# Designing a nanobody against a SAM domain-containing protein

The target is a SAM domain-containing protein from Boreoeutheria.

Target sequence: MPTRPASSPSPDGQDARRPRSRNPSTWTVEDVVWFVKDADPQALGPHVELFRKHEIDGNALLLLKSDMIMKYLGLKLGPALKLCYHIDKLKQAKF

Starting nanobody, numbered sequentially along its chain: QVQLQESGGGLVQPGGSLRLSCAASGTDLDIMRSGWYRQAPGKERELVASIAGSGSTKYAESVEGRFTISRDNVKNTLYLQMNSLKPEDTAMYYCRDGFTDSWGQGTQVTVSS

Computed backbone of the complex, before any changes:
Amino acid sequence: MPTRPASSPSPDGQDARRPRSRNPSTWTVEDVVWFVKDADPQALGPHVELFRKHEIDGNALLLLKSDMIMKYLGLKLGPALKLCYHIDKLKQAKF
Amino acid sequence: QVQLQESGGGLVQPGGSLRLSCAASGTDLDIMRSGWYRQAPGKERELVASIAGSGSTKYAESVEGRFTISRDNVKNTLYLQMNSLKPEDTAMYYCRDGFTDSWGQGTQVTVSS
């Protein structure tokens, strides 16, 4: 993991926990949890323990489909589609 | 290279309105949650409003009901509509891209008689 320099704390506190790399393929399970909370804390936040239970790291996150999300992560269709949207946007980003 | 260019700040009377704009290049504002922050002299920078890639918004309690964040994905531009402005809204306002963790230079908003 590259060393993150000491910088000003994020105003909202959540950014102190953000992944050190923008490349999702390097993300640990806790980096994924951060991403999920950042994307939609109300809809996705209550489900983060299932991400930990099923060891969803960055590579696994990029492979998730809506049916897997509903079956293994306990999300109803609405939250699952929102998660898929966020994953798709992340895949479109260039690193 | 990432550039965030804020505009729309200025001097306004209490009760007035301003619309801030942040034009982004070198990134897309809809990858991760992006938003507006502000910093008054002698205070810490604080979140004003943020918007997720999906469009879900969050607001500081002190501005809810008065400010509206929005994003135009075609223009890759983030907006903050600021209504019913109060002297305590006086601050430097900064745009932040959540994906690159980049900040703009800021635009000053001053609310005074």

Every structure and every change in binding described here comes from computation, not from measurement.

## Trial 1: R96K+G98W+F99L

These substitutions all fall in the nanobody's CDR3 loop. The starting design has no reliable placement on the target, so Arg96, Gly98 and Phe99 have no known partners.

The combination is computed to be unfavorable. The variant cannot be placed reliably either, which leaves the result unexplained, and the starting sequence remains the working design.

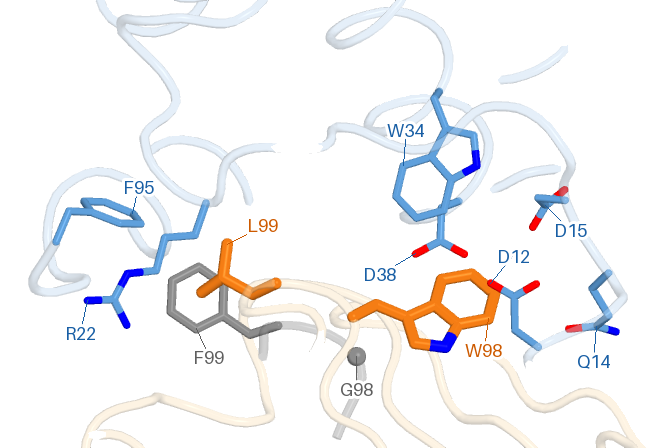
G98W+F99L near target Arg22, Trp34 and Asp38, with old side chains in gray, new ones in orange and target residues in blue. Only one of the repeated predictions is pictured each time, with dashes for its possible hydrogen bonds; the text goes by what most predictions agree on, which may be fewer bonds.

## Trial 2: R33H

In CDR1, Arg33, whose partners are likewise unknown, becomes a shorter, mostly neutral histidine.

This is predicted to diminish binding and is dropped. There is still no dependable model of the complex to suggest why.

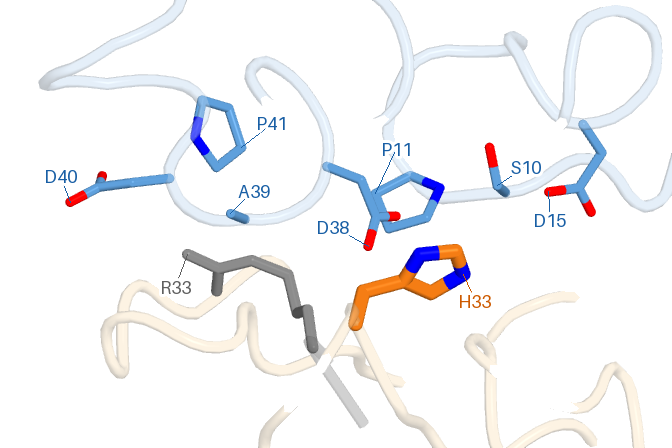
R33H, with target Pro11, Asp15, Asp38 and Pro41.

## Trial 3: G53S+D101E

Gly53 in CDR2 gains a small hydroxyl side chain, and Asp101 in CDR3 grows by one carbon. Neither has an established contact.

The pair is predicted to boost binding greatly and enters the working design. The nanobody now takes a defined position: its Ser53 rests against target Ala39 and hydrogen-bonds to target His86, while its Glu101 forms a salt bridge with target Arg18. Serine may steady the loop, and glutamate may supply reach that aspartate lacks, but their contributions cannot be separated.

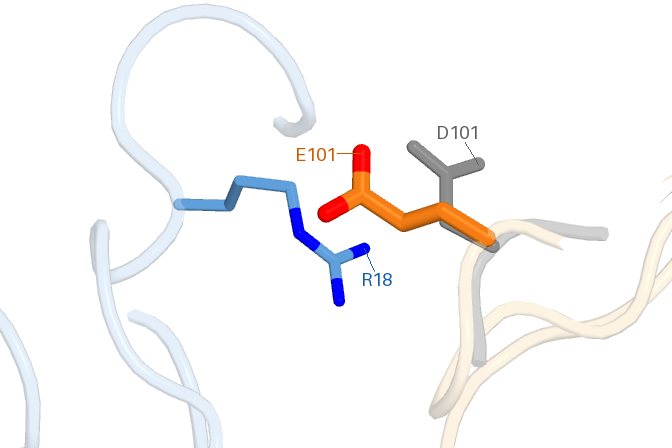
D101E beside target Arg18.

## Trial 4: I31L+R96S

Ile31 in CDR1 touches target Ala93. Arg96 in CDR3 makes a salt bridge with target Asp15, although it also lies near the positive charge of target Arg18.

Computed binding goes down sharply, and the working design stays as it is. The variant loses its defined position on the target. Removing the arginine's long, charged side chain is a plausible cause, but this trial alone cannot assign blame.

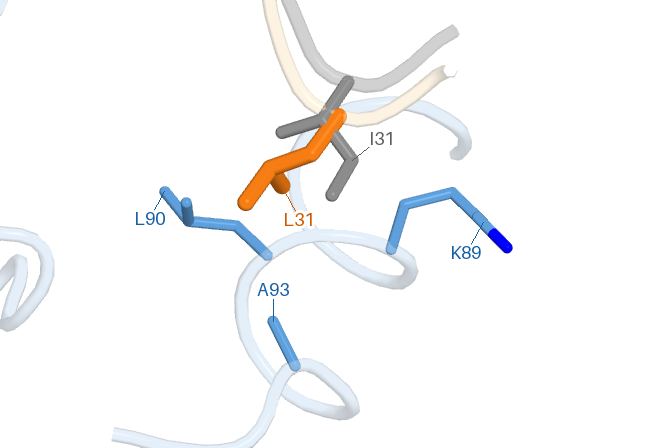
I31L, with target Lys89, Leu90 and Ala93.

## Trial 5: S56N+G98S

Ser56 in CDR2 lies against target Pro41, and Gly98 in CDR3 hydrogen-bonds through its backbone to target Arg18. Both become larger polar residues.

The variant is expected to be a much weaker binder and is set aside. Its placement is too uncertain for contacts to explain the loss.

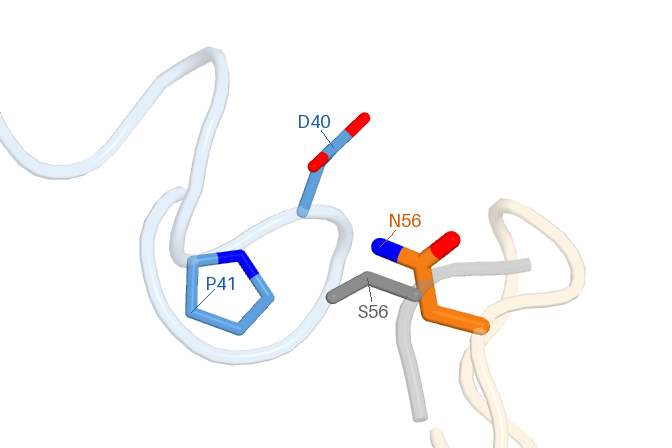
S56N next to target Asp40 and Pro41.

## Trial 6: M32F+S56N+G98S

The same pair returns with a substitution at Met32, a CDR1 residue that sits against the target's aromatic Trp27, Trp34 and Phe35.

This combination is computed to be favorable, and all three substitutions join the working design. The nanobody shifts, with Phe32 keeping the aromatic partners and also reaching target Arg22. Its Asn56 stays on target Pro41, and its Ser98 keeps the backbone bond while adding contact with target Trp34.

Elsewhere, binder Asp97 gains a salt bridge with target Arg22, and binder Phe99 leaves target Ala93 for Pro19 and Ser21. Binder Tyr37 and Glu101 lose their close packing with target Pro9 and Arg18, respectively.

Only M32F distinguishes this variant from the previous one, so it earns the credit for the turnaround. A rigid ring probably fits the aromatic patch better than a flexible methionine. Whether the other two substitutions help alongside it is unknown.

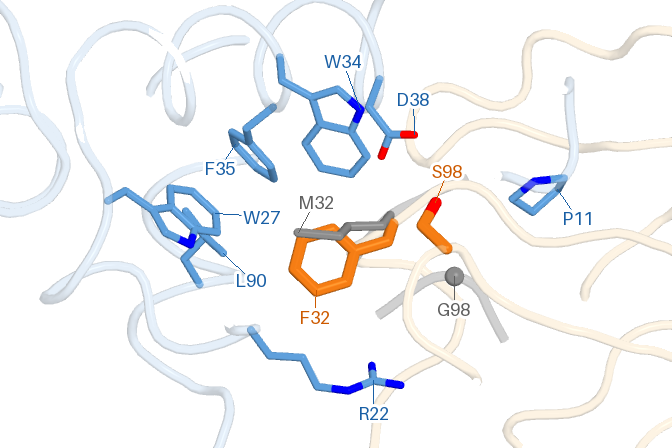
M32F+G98S among target Arg22, Trp27, Trp34 and Phe35.

## Trial 7: A52E+S54I

In CDR2, Ala52 only grazes target Asp38, Ala39 and Pro41. Nearby Ser54 touches target Asp40 and hydrogen-bonds to the backbone of target Ala39 through both its own backbone and its hydroxyl.

The substitutions are predicted to diminish binding and are not kept. The nanobody moves, with Glu52 close to the like charge of target Asp40 and Ile54 against target Lys82 and Tyr85. Position 54 loses its hydrogen bonds, and binder Ser53 loses its bond to target His86. Charge repulsion and the missing hydroxyl could each unseat the loop.

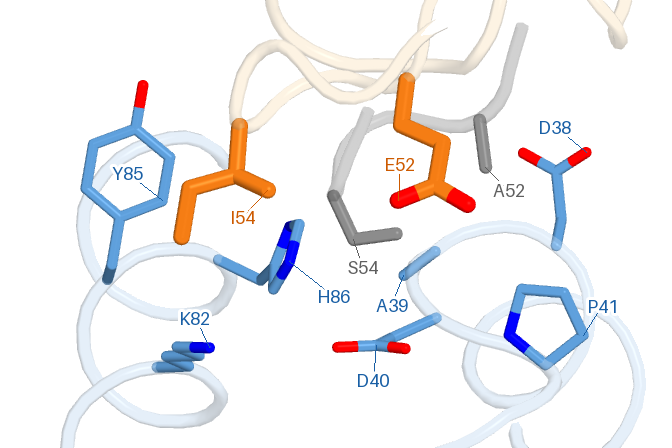
A52E+S54I, with target Ala39, Asp40, Lys82 and Tyr85.

## Trial 8: D28W+S54N+S98T

Asp28 in CDR1 has no steady partner. Binder Ser54 holds target Ala39, while binder Ser98 makes its backbone bond to target Arg18 and touches target Trp34.

This set is computed to be strongly unfavorable, leaving the working design unchanged. The new Trp28 reaches target Lys89, but Asn54 lacks the serine's side-chain bond to target Ala39, and Thr98 touches target Arg18 without the backbone bond. Binder Ser53 again lets go of target His86. Larger residues may disturb closely fitted hydrogen bonds, though no single substitution can be blamed.

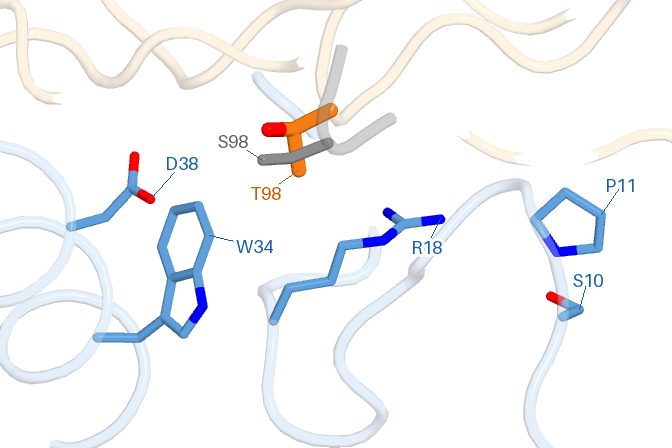
S98T near target Arg18, Trp34 and Asp38.

## Trial 9: I31L

Binder Ile31, which touches target Ala93, now becomes leucine with no accompanying substitution.

Computed binding is essentially unchanged, and isoleucine stays. Leu31 touches target Lys89 as well as Ala93, and binder Asn56 gains a hydrogen bond to target Gln42. Against that, binder Asp30 loses its salt bridge with target Lys89, and binder Phe32 loses contact with target Trp34. The gains and losses may cancel. This points to R96S as the problem in trial 4, although the working design has changed since then.

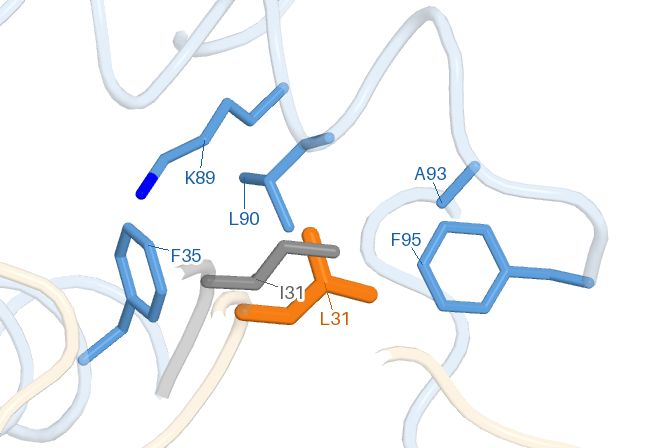
I31L, with target Phe35, Lys89, Leu90 and Ala93.

## Trial 10: S34Q+N56H

Ser34 in CDR1 makes only glancing contact with target Pro11, and Asn56 in CDR2 rests on target Pro41.

The resulting nanobody is expected to be a weaker binder and is discarded. Its His56 keeps target Pro41 and hydrogen-bonds to target Gln42, but its Gln34 finds no lasting partner, and the nanobody shifts. The contacts do not clearly explain the decline.

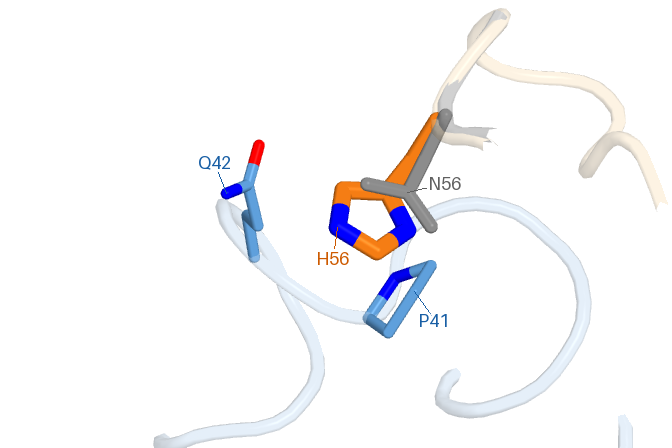
N56H beside target Pro41 and Gln42.

## Trial 11: S50G+N56S+K58R

All three positions are in CDR2. Ser50 lies against target Pro11 and Asn56 against target Pro41, while Lys58 just brushes target Asp12.

Computed binding goes down, so none is carried forward. Gly50 has no steady contact, Ser56 only skims target Pro41 and Gln42, and Arg58 remains marginal near target Asp12 and Gln14. Looser packing against the target's prolines is the likely cost.

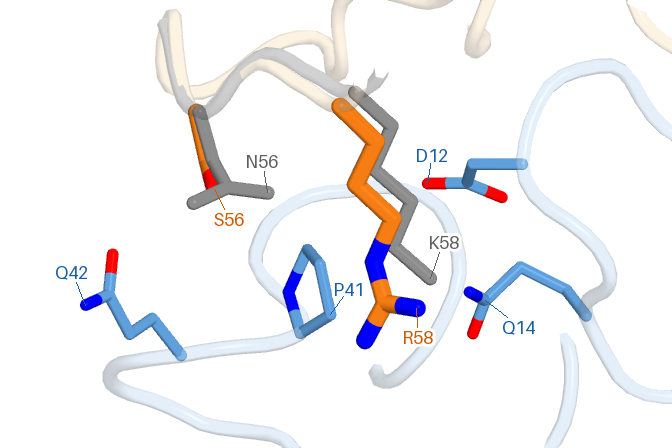
N56S+K58R, with target Asp12, Gln14, Pro41 and Gln42.

## Trial 12: R33G

Arg33 in CDR1 forms a salt bridge with target Asp12 and a backbone hydrogen bond to target Asp38. Glycine removes its whole side chain.

Predicted binding holds about level, and the working design retains arginine. The salt bridge disappears, but the backbone bond survives, and the nanobody shifts so that its Asn56 hydrogen-bonds to target Gln42. Either the salt bridge is worth little, as is common on exposed loops, or the new bonding compensates.

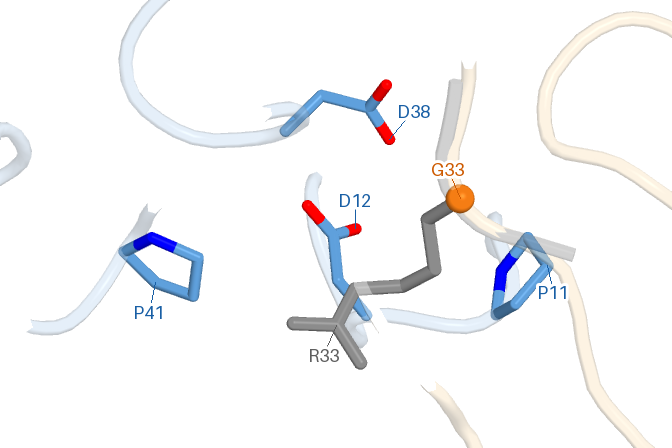
R33G near target Pro11, Asp12 and Asp38.

## Trial 13: D30F

Asp30 in CDR1 lies along target Lys89 and pairs with its charge.

Phenylalanine here is computed to be unfavorable and is not adopted. The ring still touches the lysine but cannot form a salt bridge, and a new hydrogen bond from binder Asn56 to target Gln42 apparently does not make up the difference. An acidic side chain seems to suit this spot better than a large hydrophobic one.

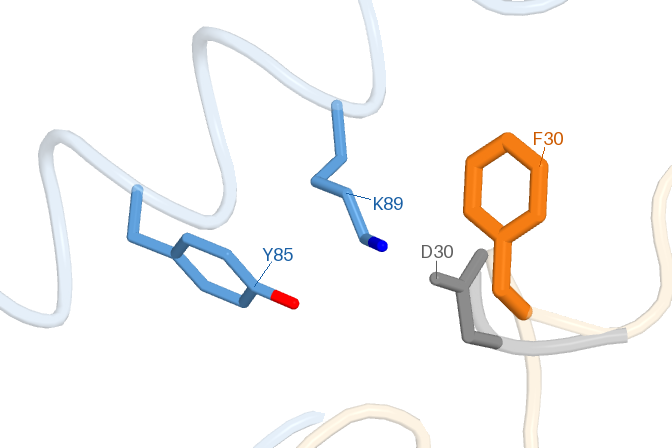
D30F, with target Tyr85 and Lys89.

## Trial 14: S53N

Ser53 in CDR2 nestles against target Ala39, bonds with it backbone to backbone, and also hydrogen-bonds to target His86.

Asparagine is predicted to diminish binding severely, so serine stays. The complex no longer has a trustworthy arrangement. Asparagine can also form hydrogen bonds, which suggests that this site depends on serine's size and geometry as well as its polarity.

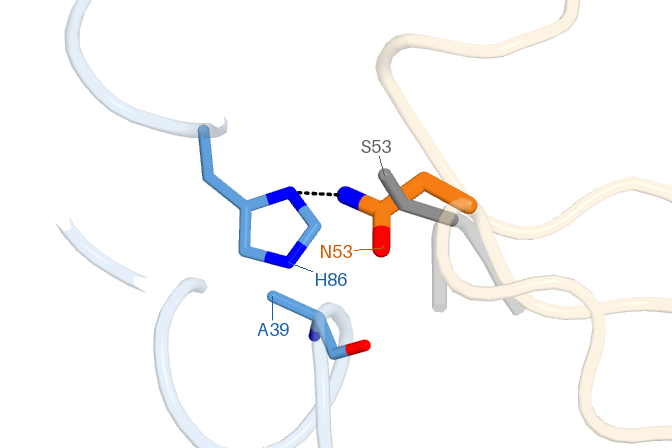
S53N beside target Ala39 and His86.

## Trial 15: R33T+S54P

Binder Arg33 engages target Asp12 and Asp38, while binder Ser54 bonds to the backbone of target Ala39 and touches target Asp40.

Computed binding goes down steeply, and the pair is rejected. Thr33 loses the salt bridge but adds a side-chain hydrogen bond to target Asp38. Pro54 still touches target Ala39 and Asp40 without hydrogen-bonding to either, and binder Asn56 leaves target Pro41. Proline has neither a backbone NH nor a hydroxyl, and since position 33 tolerates glycine, S54P is the likelier cause.

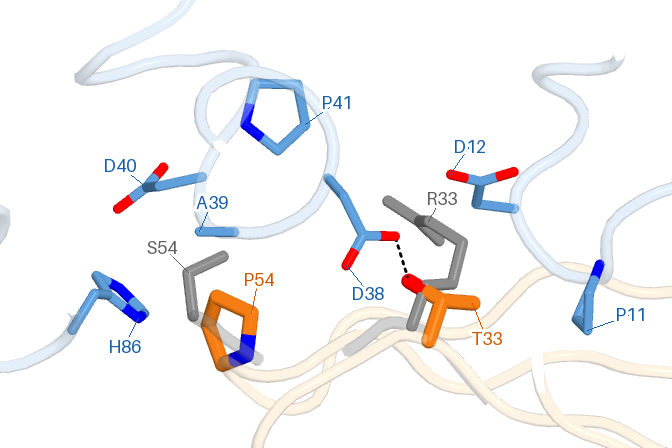
R33T+S54P, with target Asp12, Asp38, Ala39 and Asp40.

## Trial 16: F99L

Phe99 in CDR3 contacts target Arg18, Pro19, Ser21, Arg22 and Trp34. Leucine is smaller but still hydrophobic.

The variant is expected to be a stronger binder and becomes the working design. Leu99 keeps those partners except Ser21, and binder Thr100 gains a hydrogen bond to target Arg22. The smaller side chain may let the loop settle more comfortably. F99L is also part of the unfavorable set in trial 1, a reminder that a group's outcome says little about each member in another background.

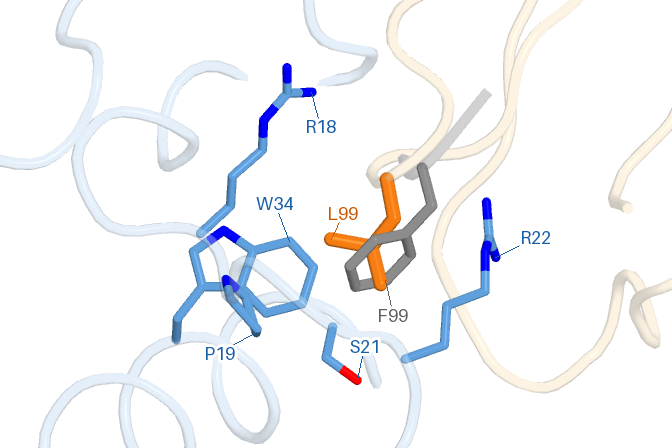
F99L among target Arg18, Pro19, Ser21, Arg22 and Trp34.

## The resulting design: M32F+G53S+S56N+G98S+F99L+D101E

The best design overall comes from trial 16. It is predicted to bind far better than the starting nanobody, with moderate confidence in the modelled interface.

Final sequence: QVQLQESGGGLVQPGGSLRLSCAASGTDLDIFRSGWYRQAPGKERELVASIASSGNTKYAESVEGRFTISRDNVKNTLYLQMNSLKPEDTAMYYCRDSLTESWGQGTQVTVSS

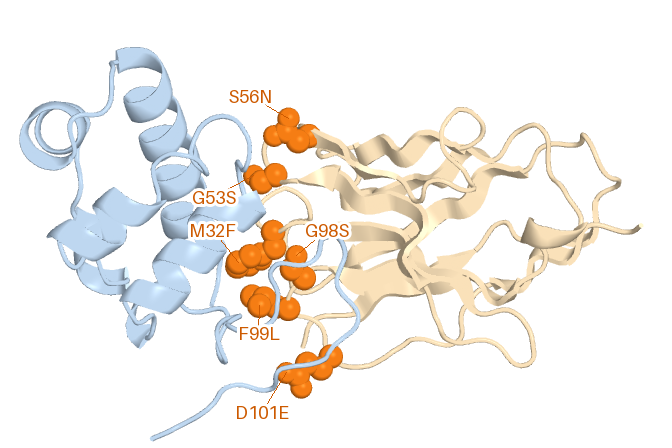
The whole final complex, with the target in pale blue, the binder in pale orange and side chains that differ from the start as orange spheres.

## What this target wants from a binder

The predictions favor hydrophobic residues around target Trp34: an aromatic ring at binder position 32, which also meets target Trp27 and Phe35, and leucine over phenylalanine at binder position 99. Acidic and polar CDR3 residues complement the neighboring arginines, with Asp97 and Thr100 engaging target Arg22, and Glu101 and the Ser98 backbone engaging target Arg18.

In CDR2, they favor serines at positions 53 and 54, small enough to lie close to target Ala39 and bond to its backbone, with Ser53 also reaching target His86. Around them, binder Ala52 and Asn56 cover target Pro41, while binder Ser50 and the framework's Tyr37 and Leu47 cover target Pro11. Binder positions 31 and 33 have some latitude, accepting leucine and glycine, respectively.

The predictions argue most directly against asparagine at binder position 53 and against replacing the acidic Asp30 with phenylalanine. More tentatively, because the evidence comes from combined substitutions, they disfavor larger residues or proline at 54, a negative charge at 52 near target Asp40, and trimming the side chains at 50 or 96.